# Editing a nanobody against a bS18 acetyltransferase

The target was [ribosomal protein bS18]-alanine N-acetyltransferase from Bacillota.

Target sequence: MRFERLEYKHLSQMAEIEREAFDMPWTENMFIPEVENPSAYYIVGVRGEEVVCYGGFHSVLDEAHVTNIAVKSTDRGKGIGKFLMSELISRAKLKGASVMMLEVRDGNVPAIKLYEGFGFRVVGVRKKYYNNLHDALIMTLDLNEDANGGV

Starting nanobody, numbered sequentially along the chain: QVQLQESGGGLVQPGGSLRLSCAASGFWDSIGIVGWFRQAPGKEREFVAASNTQSGSTNYADSVKGRFTISTDNAKNTVYLQMNSLNSGDTAVYYCAAMNNPRLSILEEALVYYWGQGTQVTVSS

Nothing was measured in a lab: the structures were predicted, and each edit was judged by the score a model gave the interface.

## CDR3 near the target's His58

Trial 1 put glutamine in place of Tyr113, and the modelled interaction got weaker. This CDR3 tyrosine had rested against the target's Pro33, Glu34, Asn37 and His58, hydrogen bonding to Glu34 and His58. Glutamine kept only the Glu34 bond and His58 packing, suggesting that the ring's breadth mattered. The starting design remained the parent, the best design so far and the base for each new edit.

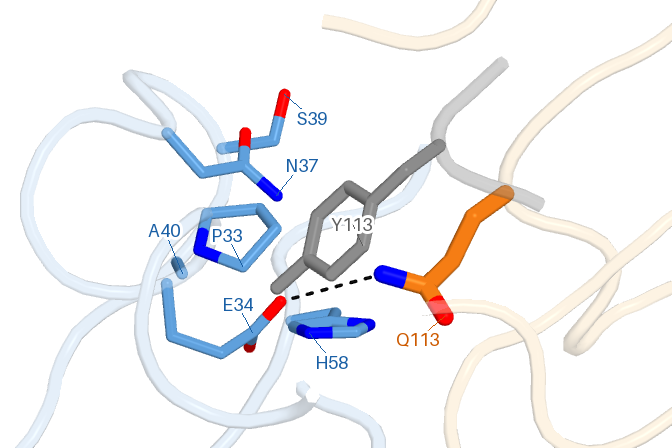
Glutamine in place of Tyr113 near the target's Pro33, Glu34 and His58, with the old side chain gray, the new one orange and target residues blue. Each close-up shows one of several predicted models, with close polar atoms joined by dashes; the description keeps to bonds found in a majority of the models.

Trial 2, threonine in place of Leu111, was predicted to bind better and became the parent. Leucine had leaned on the target's His58, whereas threonine made no lasting contact, so the contacts do not explain the gain.

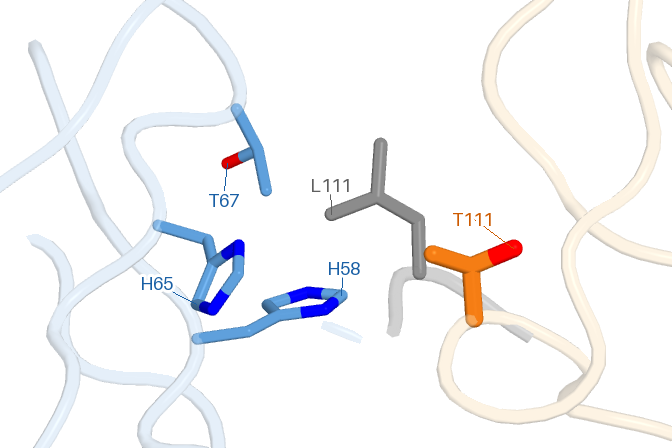
Threonine in place of Leu111, with the target's His58, His65 and Thr67.

## CDR3 and CDR1 along the target's Glu18 to Met30

In trial 3, histidine in place of Arg103 was expected to reduce affinity and was dropped. The CDR3 arginine had formed a salt bridge with the target's Glu18, lain against Phe22 and Met24, and hydrogen bonded to Asn68 and the Met24 backbone. Histidine picked up Trp26 but lost the Asn68 bond and Met24 packing, and offered Glu18 only a hydrogen bond. It was probably too short and too weakly charged.

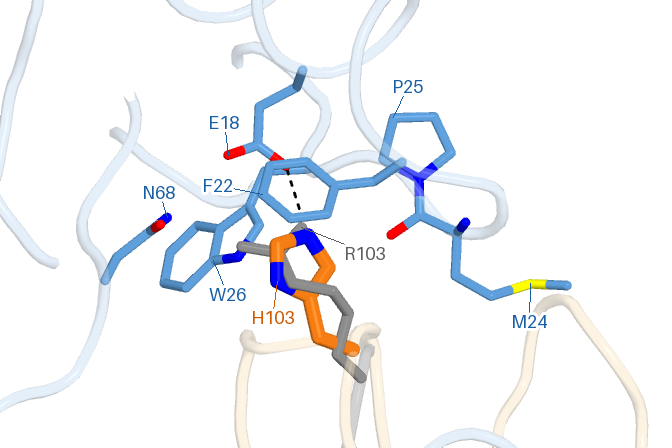
Histidine in place of Arg103, among the target's Glu18, Phe22, Met24 and Trp26.

Trial 4 placed isoleucine at Gly32 in CDR1, and the design was far inferior by the score. Glycine had only grazed the target's Met30, and the variant could not be docked with confidence. A branched side chain may have crowded the interface or distorted the loop. The parent stayed.

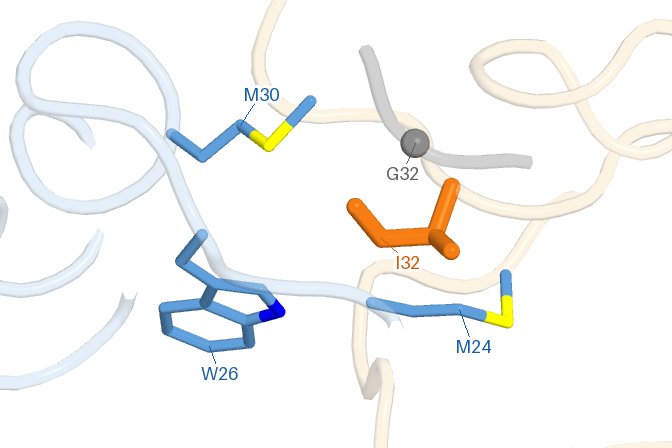
Isoleucine in place of Gly32, with the target's Met24, Trp26 and Met30.

With lysine in place of Arg103 in trial 5, the modelled interaction got much weaker, so arginine stayed. Lysine preserved the salt bridge to the target's Glu18 and both hydrogen bonds, but lost the Met24 packing, while the binder's Tyr113 stopped resting on the target's Asn37. Charge alone appeared insufficient, and arginine's long chain and flat tip may fit better. The contacts do not explain why lysine fared worse than histidine.

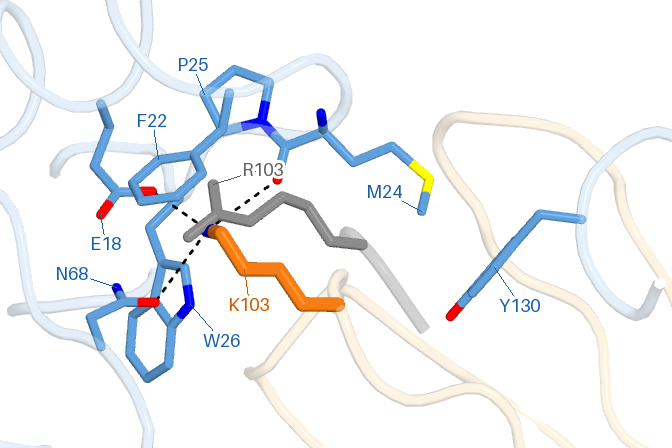
Lysine in place of Arg103, near the target's Glu18, Phe22, Met24 and Asn68.

Trial 6, aspartate in place of Ser30 in CDR1, was predicted to bind much worse and was discarded. Like serine, it touched the target's Asn29, and it even added a hydrogen bond there. However, the binder's Phe27 left that asparagine, and the binder's Asp29 lost its bonds to the target's Thr27 and Asn29. Two adjacent negative charges may have unsettled the loop.

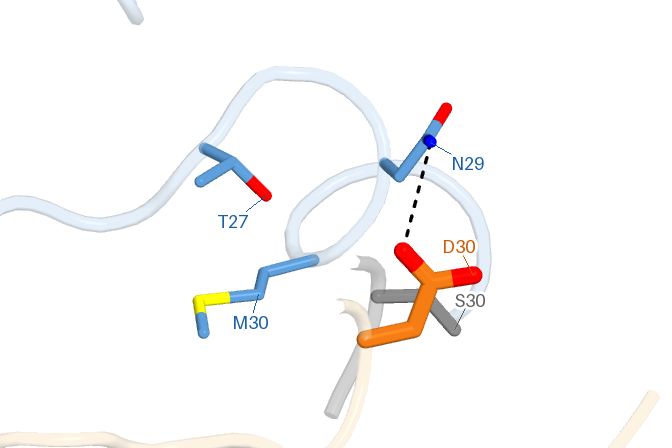
Aspartate in place of Ser30, beside the target's Thr27, Asn29 and Met30.

## CDR1 and the CDR3 stretch facing the target's Arg126

Trial 7 combined asparagine in place of Ile31, phenylalanine in place of Ser105 and glutamate in place of Tyr114. The set was expected to reduce affinity sharply and was not kept. Ile31 and Tyr114 had merely brushed the target's Met30 and Pro33, respectively, while Ser105 had hydrogen bonded to the target's backbone at Lys128, Tyr129 and Asn132. No reliable pose emerged, and the blame cannot be assigned to one edit.

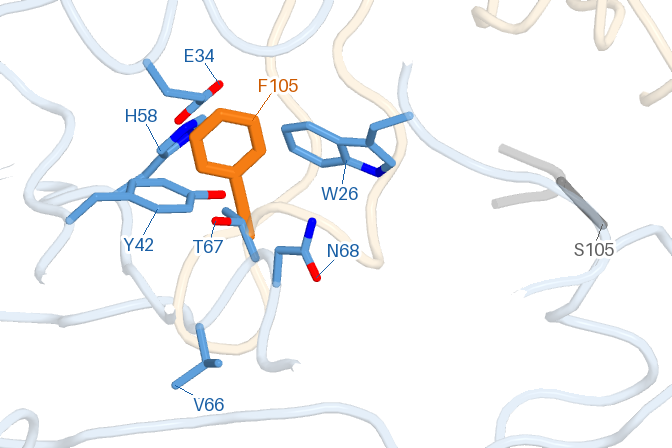
Phenylalanine in place of Ser105, laid onto the parent's pose, with the target's Trp26, Glu34, His58 and Thr67.

Arginine in place of Glu108, in trial 8, strengthened the modelled interaction and gave a new parent. This CDR3 position traded a salt bridge with the target's Arg126 for one with Glu63. The binder's Leu104 and Ser105 also gained contacts with the target's Glu103, although the binder's Tyr113 lost its bond to His58. With two target glutamates nearby, a positive charge may have let the loop settle more favorably.

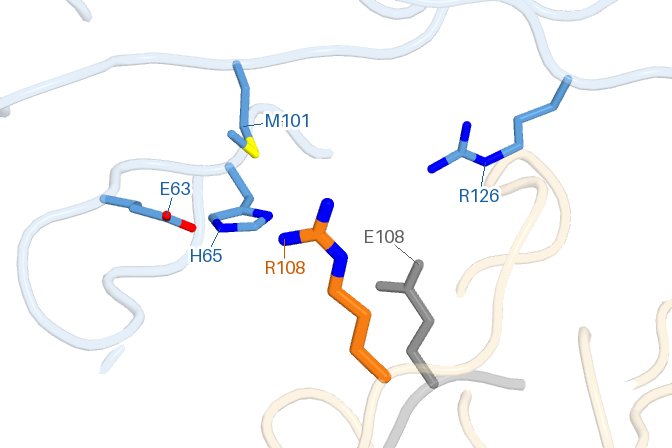
Arginine in place of Glu108, with the target's Glu63, His65 and Arg126.

Trial 9 put phenylalanine in place of Ile106, and predicted binding was about the same. Both CDR3 side chains lay against the target's Arg126, so the ring apparently added little. Isoleucine was retained.

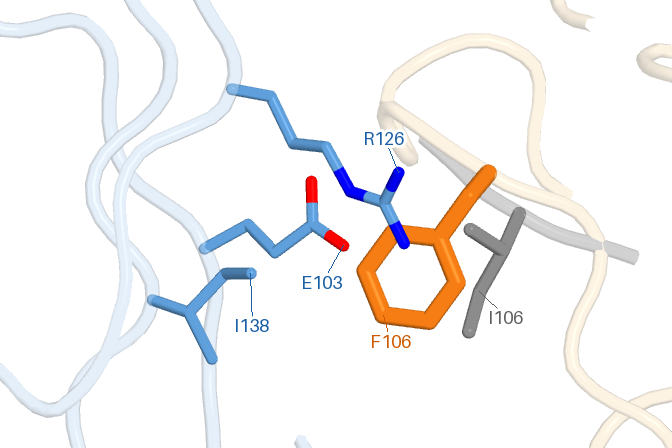
Phenylalanine in place of Ile106, near the target's Glu103, Arg126 and Ile138.

Valine in place of Ile31, in trial 10, left the score essentially level and the parent unchanged. Either CDR1 residue only skimmed the target's Met30, so one carbon fewer probably mattered little.

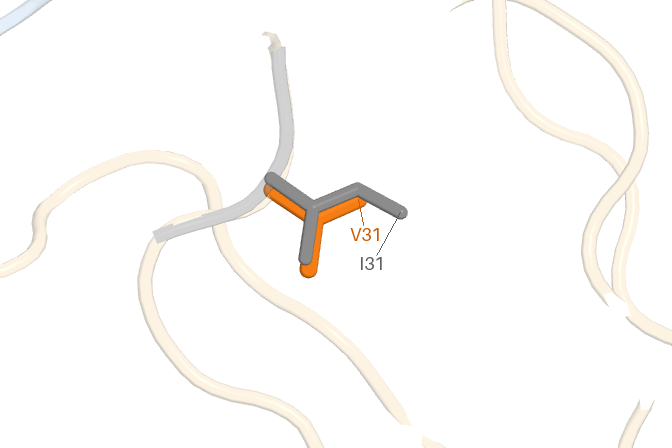
Valine in place of Ile31, with no target residue close enough to draw.

In trial 11, phenylalanine in place of Ser105, now alone, was inferior by the score and was set aside. In this parent, serine touched the target's Arg126 and bonded to its Glu103 through both backbone and side chain. Phenylalanine kept the backbone bond but lost the other, and moved from Arg126 to Tyr129. A small hydroxyl seemed more useful here than a ring.

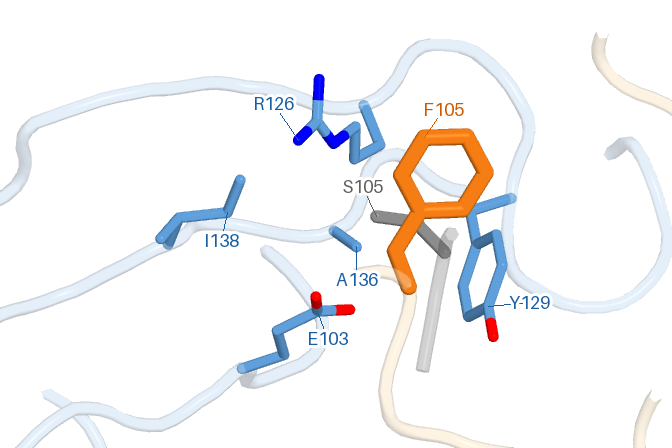
Phenylalanine in place of Ser105, with the target's Glu103, Arg126 and Tyr129.

## The patch around the target's Trp26 and Glu34

Trial 12, glutamine in place of Asn101 in CDR3, made the modelled interaction far weaker and was dropped. Both amides lay against the target's Trp26 and hydrogen bonded to it. Glutamine also reached the Thr67 backbone, and the binder's Arg103 and Tyr113 each gained a bond. These contacts do not account for the loss, though the longer chain may have strained a tight fit.

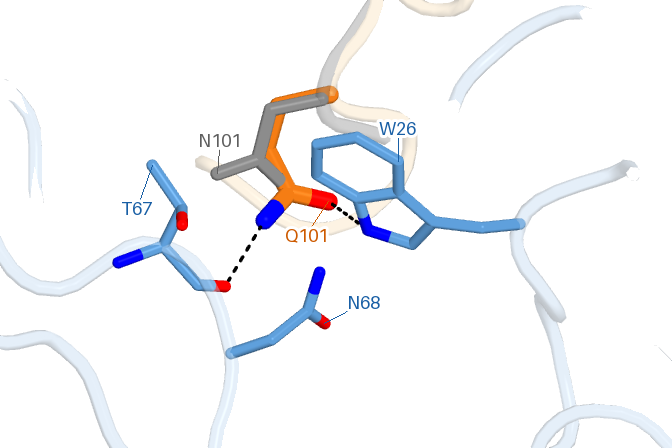
Glutamine in place of Asn101, beside the target's Trp26, Thr67 and Asn68.

Trial 13 brought leucine in place of Gln54, isoleucine in place of Asn100 and tyrosine in place of Pro102. The variant was predicted to bind far worse, and the parent stood. Gln54 in CDR2 had touched the target's Met24 and bonded to its Pro25 backbone. In CDR3, Asn100 had bonded to the target's Glu34 and Met30 backbone, and Pro102 had nestled among Met24, Trp26 and Met30. The model found no convincing pose. Lost polar groups, added bulk or a looser loop could each have contributed.

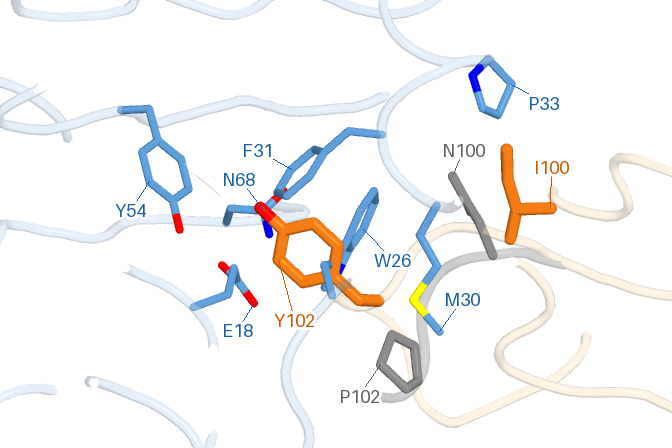
Tyrosine in place of Pro102 and isoleucine in place of Asn100, laid onto the parent's pose, near the target's Trp26, Met30 and Pro33.

Trial 14 put glutamine in place of Tyr113 in the current parent, and expected affinity fell steeply. Tyrosine had covered the target's Pro33, Glu34 and His58 and bonded to Glu34 and Asn37. Glutamine made only glancing contact, again suggesting a need for the ring and its hydroxyl. Tyrosine stayed.

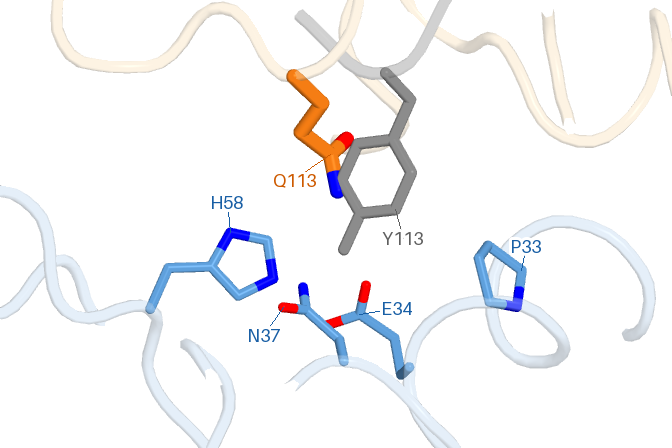
Glutamine in place of Tyr113, with the target's Pro33, Glu34, Asn37 and His58.

## CDR2 near the target's Met24 and Lys128

With glycine in place of Asn52, trial 15 was predicted to bind worse and was not carried forward. Asparagine had hardly reached the target's Met24, and glycine made no stable contact. The pose shifted, adding contacts in CDR3 but costing the binder's Phe27 and Asp29 their hold on the target's Thr27 and Asn29. Asn52 may have helped by supporting the loops.

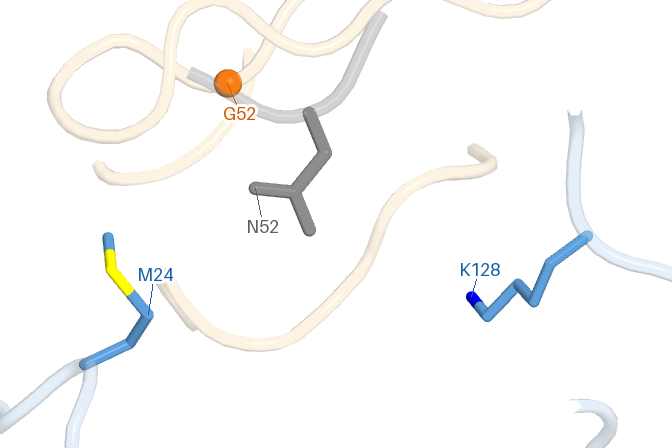
Glycine in place of Asn52, with the target's Met24 and Lys128.

Trial 16 combined threonine in place of Ile33, aspartate in place of Ser55 and leucine in place of Thr111. The set was expected to enhance affinity and became the parent. Position 33 in CDR1 had no lasting target contact before or after. Ser55 in CDR2 had grazed the target's Met24 and Tyr129, whereas aspartate settled against Met24 and formed a salt bridge with Lys128. The restored Leu111 met the target's His58 and Thr67. The binder's Arg108 also paired with the target's Glu103, and the binder's Asn101 swapped its Trp26 bond for one to the Thr67 backbone. The new charge pairs are plausible contributors, but no edit was isolated, and leucine had been the poorer choice at 111 in trial 2.

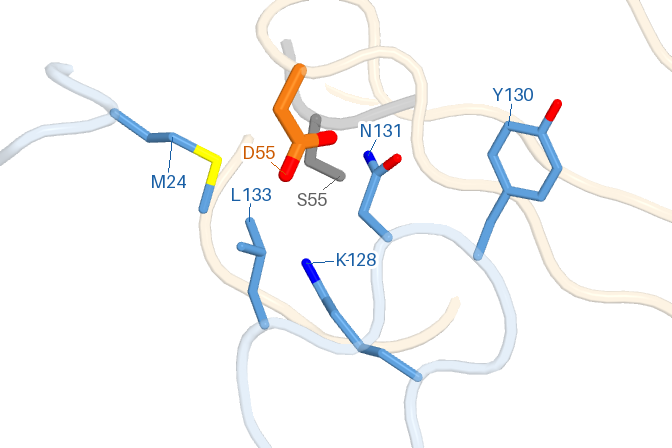
Aspartate in place of Ser55, near the target's Met24, Lys128 and Tyr130.

## What this target wants from a binder

The trial 16 design was the best overall, with a confidently modelled interface, and was predicted to bind far better than the start. It differed from the start only by Thr33, Asp55 and Arg108.

Final sequence: QVQLQESGGGLVQPGGSLRLSCAASGFWDSIGTVGWFRQAPGKEREFVAASNTQDGSTNYADSVKGRFTISTDNAKNTVYLQMNSLNSGDTAVYYCAAMNNPRLSILREALVYYWGQGTQVTVSS

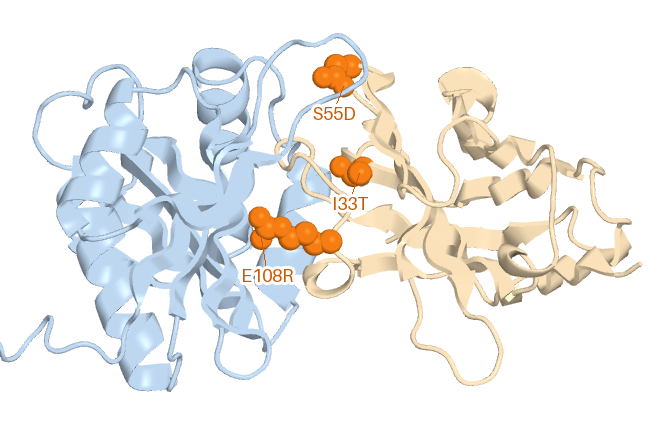
The final complex, with the target pale blue, the binder pale orange and side chains that differ from the start as orange spheres.

The predictions favored an interface carried by CDR3. They preferred arginine at 103, reaching the target's Glu18, Phe22 and Met24, and tyrosine at 113, spanning its Pro33, Glu34, Asn37 and His58. Near the target's Glu103, they favored a small hydroxyl at binder position 105 and a positive charge at 108. The binder's Asn100, Asn101 and Pro102 covered the target's Trp26 and Met30, though only Asn101 was tested alone. Aspartate at 55 looked well matched to the target's Lys128, with support from a combined trial only.

Similar hydrophobic residues were tolerated at binder positions 31 and 106, while the preference at 111 remained unsettled. The predictions argued against bulk at Gly32, a negative charge at Ser30 and removing the Asn52 side chain. They also disfavored seemingly mild edits, namely lysine for Arg103 and glutamine for Asn101, even though most contacts survived.